Designing a Miniprotein Binder for a Cyanophycin Synthase-like Domain

The target is a cyanophycin synthase-like N-terminal domain-containing protein from Oxalobacteraceae.

Target sequence: MRIIDQRYLSSDNRYSTQPCLLSILEVDDAPATPAALASLDQRLLALLPGVRSHSGLVGMRGDDVPQIVRVVQQVALELRRLALNEVTVGFVGVVPRMQGRYRLVLPYAAKNAAAPALRIATQMVSALRAGRAFNLPAAVARLRALADRRLTARPAVAAAA

Starting binder sequence: DEISEDERAYRMILTMLKPFIEFLQKIDSEDRLKDIYRILKKKLKTITDENEKQFYQNILQFIRARLLEANDDFDFSD

Backbone model:
Amino acid sequence: MRIIDQRYLSSDNRYSTQPCLLSILEVDDAPATPAALASLDQRLLALLPGVRSHSGLVGMRGDDVPQIVRVVQQVALELRRLALNEVTVGFVGVVPRMQGRYRLVLPYAAKNAAAPALRIATQMVSALRAGRAFNLPAAVARLRALADRRLTARPAVAAAA
Amino acid sequence: DEISEDERAYRMILTMLKPFIEFLQKIDSEDRLKDIYRILKKKLKTITDENEKQFYQNILQFIRARLLEANDDFDFSD
Repeated sequence: MRIIDQRYLSSDNRYSTQPCLLSILEVDDAPATPAALASLDQRLLALLPGVRSHSGLVGMRGDDVPQIVRVVQQVALELRRLALNEVTVGFVGVVPRMQGRYRLVLPYAAKNAAAPALRIATQMVSALRAGRAFNLPAAVARLRALADRRLTARPAVAAAA
Repeated sequence: DEISEDERAYRMILTMLKPFIEFLQKIDSEDRLKDIYRILKKKLKTITDENEKQFYQNILQFIRARLLEANDDFDFSD
């Protein structure tokens, strides 16, 4: 699965009163079996015990959103909570008439971390599905640095803050 | 490792959100959801505490999602 498009939506848009990142996630894999989803869930909870706090807080459009897409959204929300202490409710829906494509909408406060948080969430879910390790502390630290706008790679921007 | 005061406040917000969201899920009237939306949006303008502000923003986000689920072309511009 991969992110194929992203757009920033200004405040008071159709999804939220807050600014949002709208992402299109493409899932071209065979549907996960219940056993594979249960295994993913156990590995995910071992690494991100707070991820279940977001279940039920994600708004949805339609019944055809696969569980794996919902998991990606929940992981993105939990990464942002850990890195940025952000509490948001997201939206997940199908892209009409386009199989395997889903809308993920994440309200944000820290614009620079919004797209990276979703990208890291998809990488984490893909790694855990494959039985691979994932470096959570490094991912959280990276998100914090991006949101702070004090990234050492651009000192002039950091000094202006 | 240590739970910060901000993280404790976040956990409190999530605990309060779930029952409210469950209540909103039972409302099947678009007009009633829109009325709740307007009331809370007006209240949000008076809130200065960031955690309380975020609580109401999450409720408004959920109401938008419910209305978009029923009608993808729903207009929130009021």

All structures and effects described here come from a structural model: they are plausible predictions, unverified by experiment.

1. The starting binder, our first incumbent, has no reliably modelled position on the target. Is I21V, in its first helix, tolerated without loss of predicted affinity? Prediction: Yes, with affinity about unchanged. Valine is one carbon smaller than isoleucine, but this design also fails to dock convincingly, so it says little about the position. The incumbent stays.

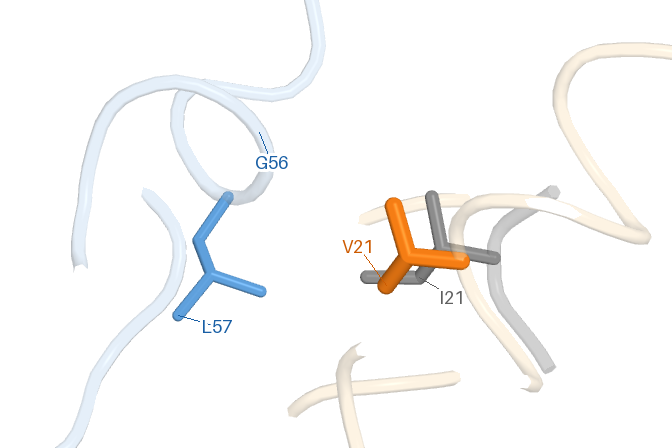
I21V near target Gly56 and Leu57, with the old side chain gray, the new one orange and target residues blue. Here and below, any dashes link polar atoms that lie close in one sampled model; the text follows the consensus of the predictions, so the two can differ.

2. How would you describe the modelled impact of combining E7D in helix 1, Y37L in helix 2, R64E in helix 3 and F76L in the tail? None of the old residues has a dependable target contact. Prediction: Negative, most likely. The binder remains unplaced, so contacts cannot explain the decline, and the replacements are dropped.

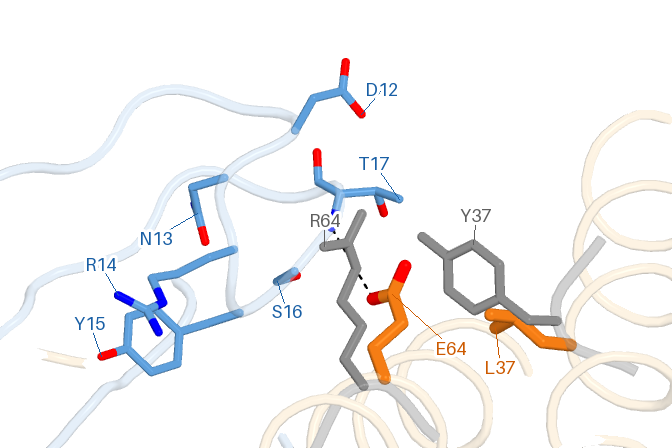
R64E and Y37L, with target residues Asp12 through Thr17.

3. Q54T and A65Y alter helix 3, and D72E and F76E the tail, all at positions without established partners. True or false: this design is expected to bind less tightly than the incumbent. Prediction: False; binding is roughly equal. Adding an aromatic ring to the helix and charge to the tail still gives no convincing complex. The incumbent stays.

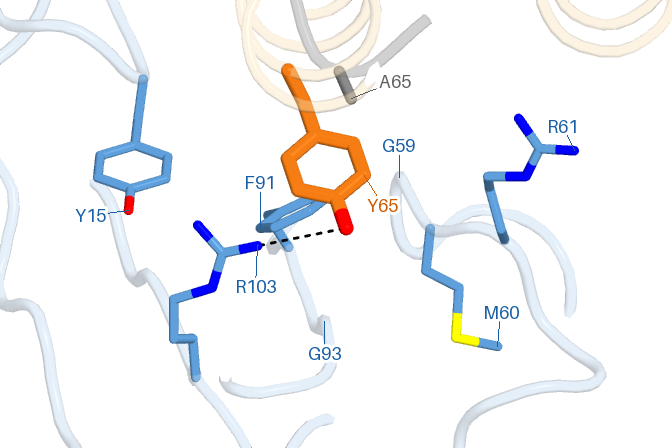
A65Y, with target residues including Tyr15, Arg61 and Phe91.

4. The binder's Phe76 has no known partner. Does F76I alone leave computed binding unchanged? Prediction: Yes, essentially unchanged. Exchanging the ring for a branched hydrophobic side chain leaves the docking just as uncertain, and it is not kept.

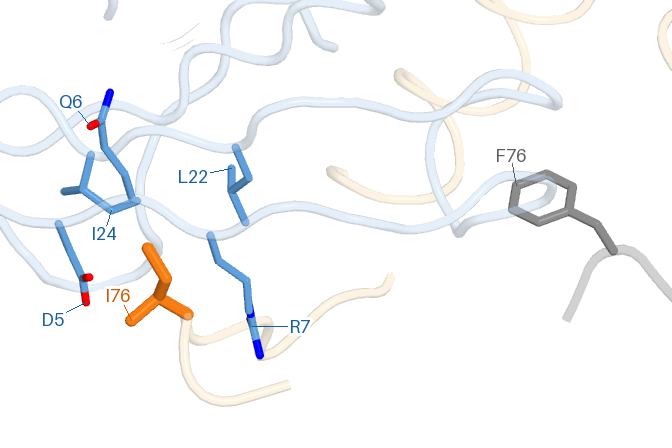
F76I, with the old binder laid onto the new pose, near target Gln6, Arg7, Leu22 and Ile24.

5. How is the predicted thermodynamic favourability of binding affected by Y10A in helix 1 with N58D, R64K and L68I in helix 3? The old residues have no trustworthy contacts. Prediction: It goes down. With no settled complex before or after, the cause is unclear, and the set is discarded.

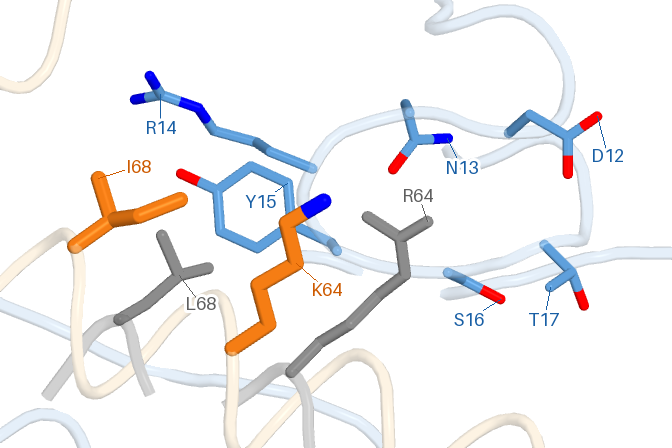
R64K and L68I, with target residues Asp12 through Thr17.

6. Is K18Q in helix 1, with Q61T, A65M and L68T in helix 3, tolerated without loss of predicted affinity? Again, the old residues have no defined partners. Prediction: Yes, and affinity improves greatly. The binder now docks convincingly. Its Met65 packs against target Tyr15, Val89, Gly90, Phe91, Val105 and Pro107. Its Thr61 hydrogen-bonds to target Ser16, its Thr68 to the backbone of target Arg14, and its Gln18 to target Ser55. A flexible hydrophobic anchor flanked by small polar residues plausibly suits this greasy patch and the loop beside it, though no single replacement can take the credit. All four carry forward in the new incumbent.

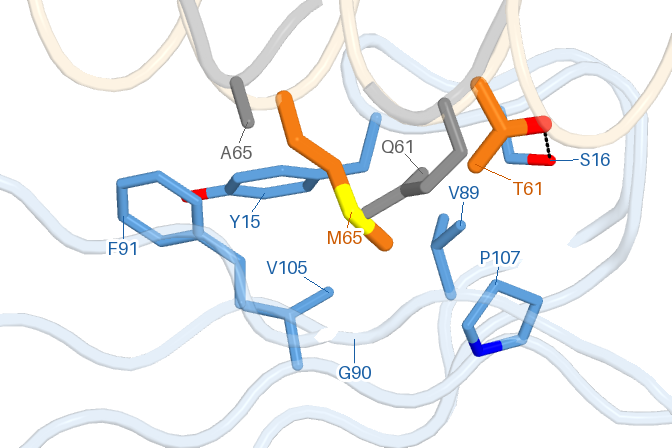
Q61T and A65M, with target residues including Tyr15, Ser16, Val89 and Phe91.

7. Glu69, in binder helix 3, forms a salt bridge with target Arg103, hydrogen-bonds to target Tyr15 and lies against that ring and Phe91. How would you describe the modelled impact of E69K? Prediction: Negative, most likely. The lysine loses these partners and rests against target Arg61. A positive charge probably fits poorly near two arginines, so glutamate stays.

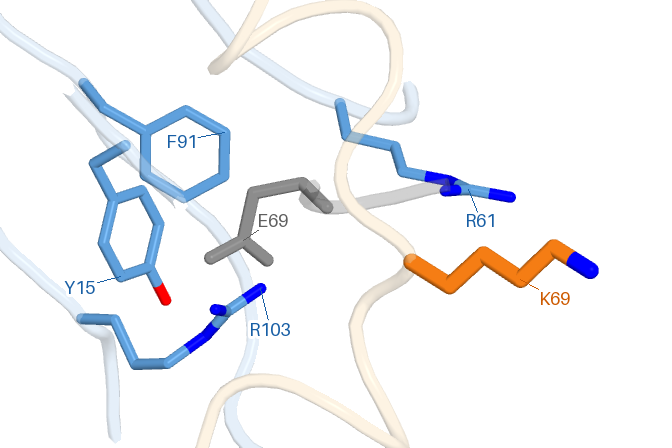
E69K, with target Tyr15, Arg61, Phe91 and Arg103.

8. Gln54, in binder helix 3, only grazes target Val87. True or false: the Q54Y design is expected to bind less tightly than the incumbent. Prediction: False; binding is roughly equal. Tyrosine packs against Val87 and hydrogen-bonds to its backbone, while the binder's Tyr10 trades target Arg81 for Asn85. Extra contact at this edge apparently buys little, and the incumbent stands.

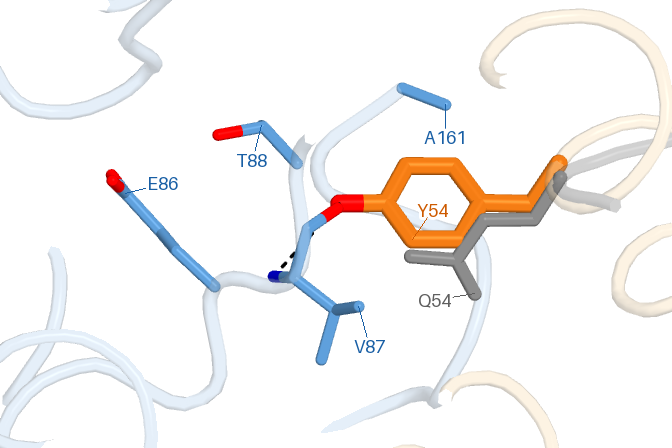
Q54Y, with target Glu86, Val87 and Thr88.

9. Phe62, in binder helix 3, covers target Gly59 and Val89. Does F62L leave computed binding unchanged? Prediction: No, binding goes down. Leucine reaches only Val89, and the binder's Met65 and Glu69 lose packing against target Val105 and Tyr15, respectively. A broad ring probably fills the space over glycine, which has no side chain, and steadies its neighbours. Phenylalanine stays.

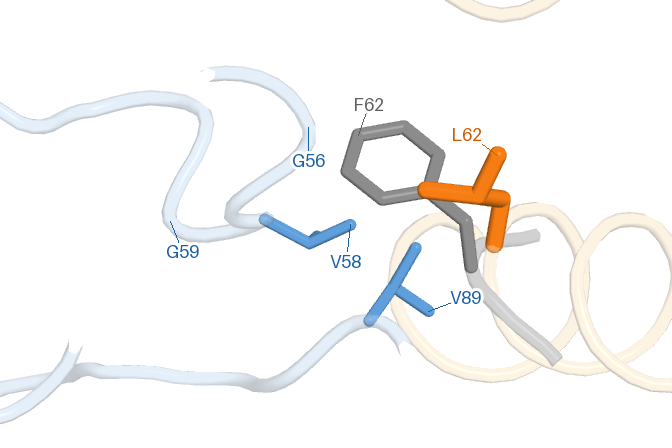
F62L, with target Gly56, Val58, Gly59 and Val89.

10. Gln18, in binder helix 1, hydrogen-bonds to target Ser55. How is the predicted favourability of binding affected by Q18L? Prediction: It is essentially unaffected. Leucine packs against target Gly56 and Leu57, while the binder's Ile21 loses touch with Leu57. The gains and losses seem to cancel, suggesting that this hydrogen bond is dispensable. The incumbent keeps glutamine.

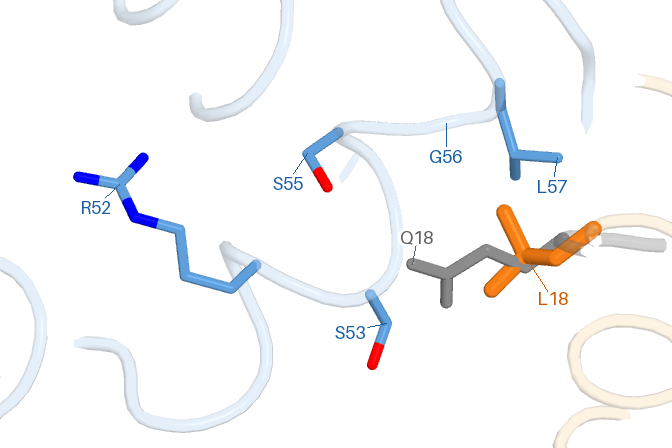
Q18L, with target residues including Ser55, Gly56 and Leu57.

11. Asn58, in binder helix 3, hydrogen-bonds to the backbone of target Val87 and Val89. Is N58S tolerated without loss of predicted affinity? Prediction: No, affinity is lost. Serine merely brushes this stretch, and the binder's Met65 loses contact with target Val89. Asparagine's amide can both donate and accept hydrogen bonds at an exposed backbone edge, and serine is probably too short to substitute. Asparagine stays.

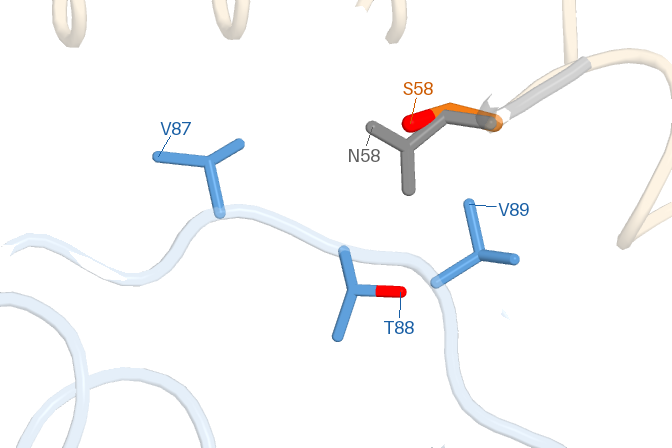
N58S, with target Val87, Thr88 and Val89.

12. Arg64, in binder helix 3, forms a salt bridge with target Asp12, hydrogen-bonds to the Asn13 backbone and lies along Tyr15 and Ser16. How would you describe the modelled impact of R64E alone? Prediction: Negligible, most likely. The binder shifts, and glutamate hydrogen-bonds to target Ser16 and Thr17, while binder Thr61 lets go of Ser16. This polar loop seems to offer alternative partners that offset the lost salt bridge. The incumbent is unchanged.

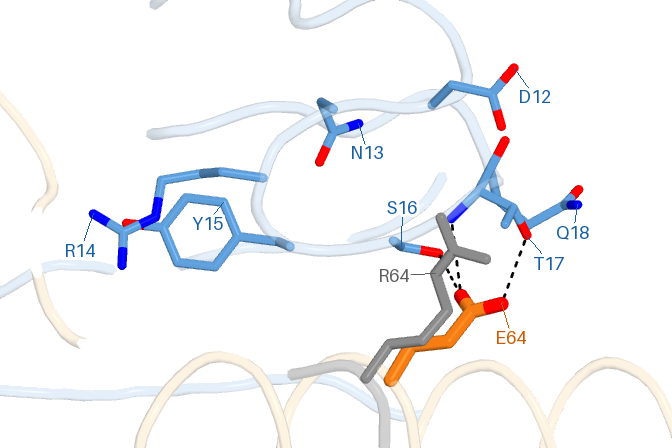
R64E, with target residues Asp12 through Gln18.

13. Met65, in binder helix 3, nestles among target Tyr15, Val89, Gly90, Phe91, Val105 and Pro107. True or false: the M65K design is expected to bind less tightly than the incumbent. Prediction: True, and by a wide margin. The model can no longer place the binder reliably. Lysine is similarly long and flexible, but burying its charge in a hydrophobic patch is probably too costly. Methionine stays.

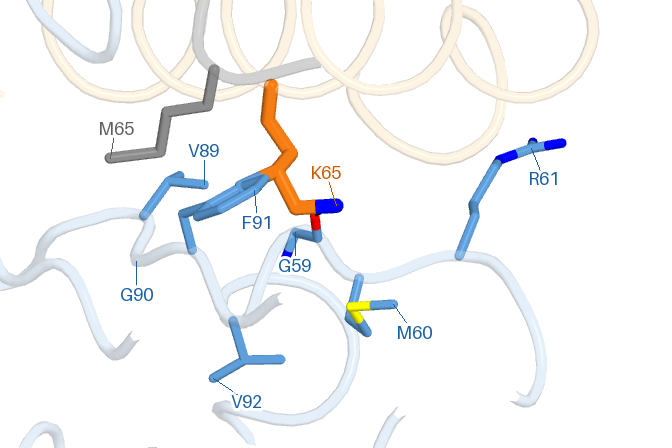
M65K, with target residues including Val89, Gly90 and Phe91.

14. Thr68, in binder helix 3, touches target Arg14 and Tyr15 and hydrogen-bonds to the Arg14 backbone. Does T68Y leave computed binding unchanged? Prediction: No, binding goes down. Tyrosine touches both residues but loses the hydrogen bond, and binder Glu69 parts from target Tyr15. The ring likely crowds a spot where a short side chain can reach the backbone, so threonine stays.

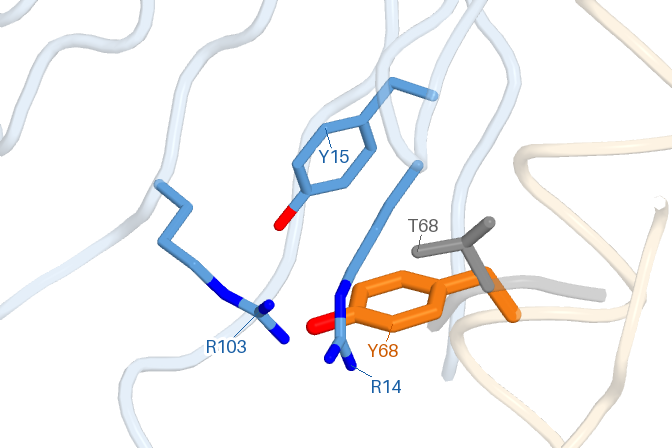
T68Y, with target Arg14, Tyr15 and Arg103.

15. How is the predicted favourability of binding affected by R11E, I21V, R64V and R66D together? In helix 1, Arg11 has no steady partner and Ile21 packs against target Gly56, Leu57 and Val89. In helix 3, Arg64 holds the target's Asp12 loop and Arg66 skims target Met60 and Phe91. Prediction: It goes down sharply. Reliable docking disappears. Removing three arginines and adding two acids changes the charge considerably, and valine may pack less well at position 21, but these effects cannot be separated. None is kept.

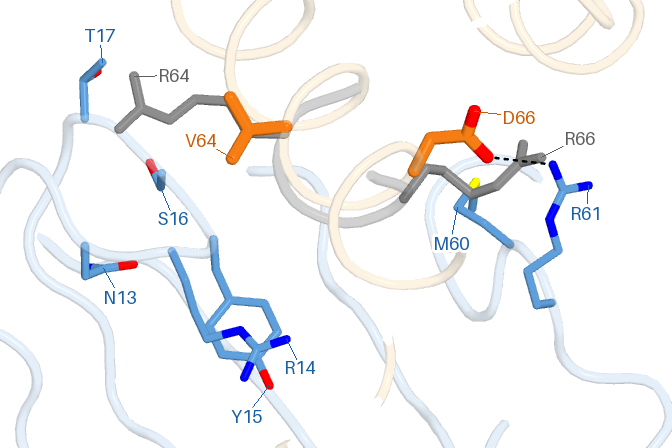
R64V and R66D, with target Asn13 through Thr17, Met60 and Arg61.

16. Is the combination of L14F, I21R, F62M and R64V tolerated without loss of predicted affinity? Binder Leu14 and Ile21 both touch target Leu57, binder Phe62 covers target Gly59 and Val89, and binder Arg64 pairs with target Asp12. Prediction: No, affinity is lost. The binder shifts. Its Phe14 gains contacts and its Lys41 takes over the salt bridge, but its Arg21 leaves target Leu57, its Met62 misses target Gly59, and its Met65 loses target Val105 and Pro107. Weaker central packing may be responsible, echoing F62L, though no replacement is isolated. The incumbent stays.

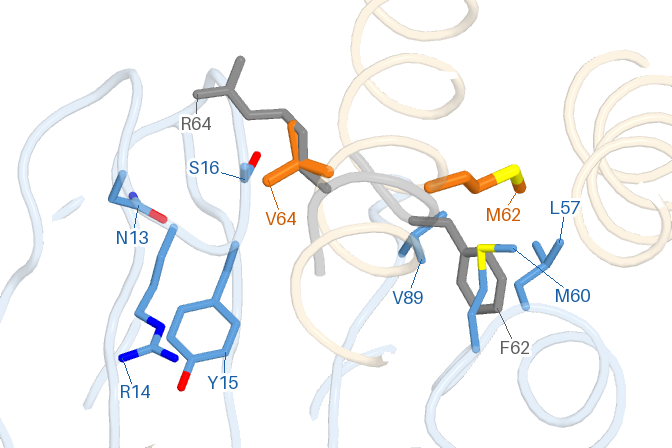
R64V and F62M, with target residues including Arg14, Tyr15, Ser16 and Val89.

17. Tyr10, in binder helix 1, hydrogen-bonds to target His54 and packs against target Arg81 and Val87. How would you describe the modelled impact of Y10A alone? Prediction: Strongly positive, most likely. Alanine sits against target Asn85, binder Ile13 and Leu14 reach target Val87, and binder Gln18 hydrogen-bonds to the backbone of target Ser53. The bulky ring may have kept the helix from settling, despite its own contacts. Design 5 also contained Y10A, but with other replacements in a binder that never docked convincingly. Y10A carries forward in the new incumbent.

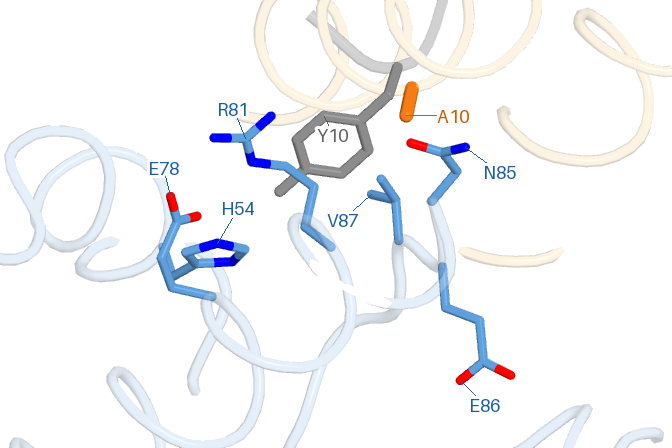
Y10A, with target residues including His54, Arg81, Asn85 and Val87.

18. The next design combines E7D and A10G in helix 1 with E69P and A70L in helix 3. Glu7 grazes target Asn85 and Ala10 packs against it; Glu69 engages target Tyr15, Arg61, Phe91 and Arg103, and Ala70 brushes Arg61. True or false: this design is expected to bind less tightly than the incumbent. Prediction: True, much less tightly. Binder Asp7 gains a salt bridge to target Arg81, but Gly10 and Leu70 make only glancing contact, and Pro69 loses all the glutamate's partners. Glycine and proline also tend to destabilize helices. Several causes are plausible, and the set is dropped.

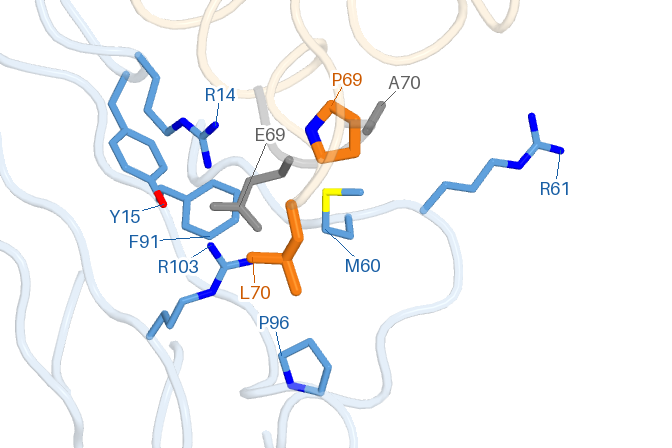
E69P and A70L, with target residues including Arg14, Tyr15, Arg61 and Arg103.

19. Do E7L, N58L, A70V and F76V together leave computed binding unchanged? Binder Glu7 and Ala70 lightly touch target Asn85 and Arg61, respectively; binder Asn58 bonds to the backbone of target Val87 and Val89, and binder Phe76 rests on target Arg14. Prediction: No, binding goes down steeply. The binder shifts, and its Leu7 packs against target Ser53, His54 and Arg81, while neither new valine holds a contact. Its Leu58 touches target Val89 but has no amide to bond to the backbone. That loss probably contributes, given N58S, although the other replacements may too. The incumbent stays.

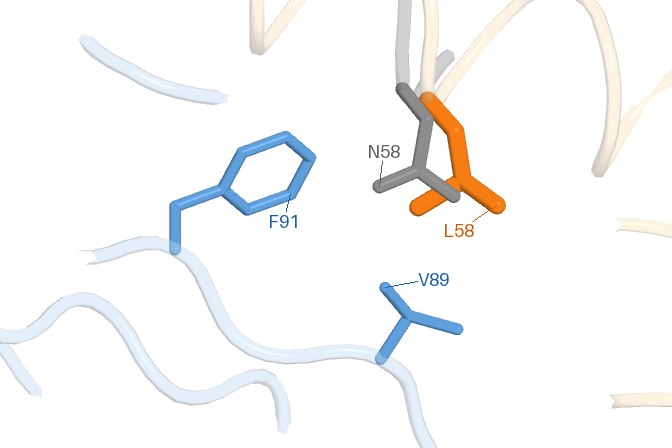
N58L, with the old binder laid onto the new pose, near target Val89 and Phe91.

The best binder is design 17, which carries Y10A, K18Q, Q61T, A65M and L68T and is predicted to bind far better than the starting sequence.

Final binder sequence: DEISEDERAARMILTMLQPFIEFLQKIDSEDRLKDIYRILKKKLKTITDENEKQFYQNILTFIRMRLTEANDDFDFSD

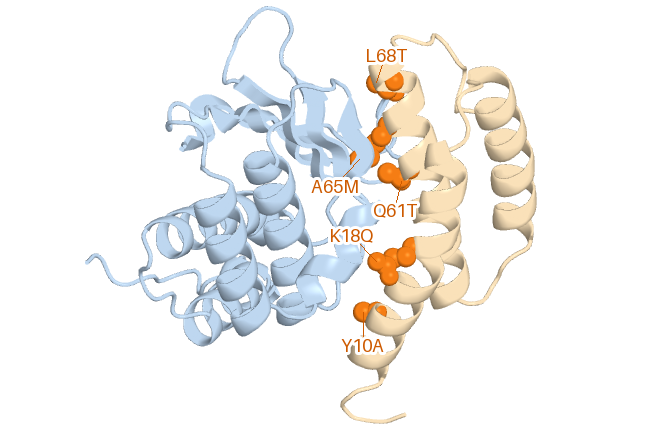
The final complex, with the target pale blue, the binder pale orange and side chains that differ from the start as orange spheres.

The predictions favor a binder whose third helix combines hydrophobic packing with well-placed polar groups. Methionine at 65 fills the patch around target Tyr15, Phe91 and Val105, and phenylalanine at 62 covers target Gly59 and Val89. Around them, asparagine at 58 and threonine at 68 bond to the target backbone, threonine at 61 meets target Ser16, and glutamate at 69 pairs with target Arg103. On the first helix, the model favors a small alanine at 10, with hydrophobic residues at 13, 14, 17 and 21 lying against target Val87 and Leu57. Binder positions 18, 54 and 64 appear more forgiving. The predictions argue against a positive charge at 65 or 69, bulky rings at 10 or 68, losing the ring at 62 and losing the amide at 58.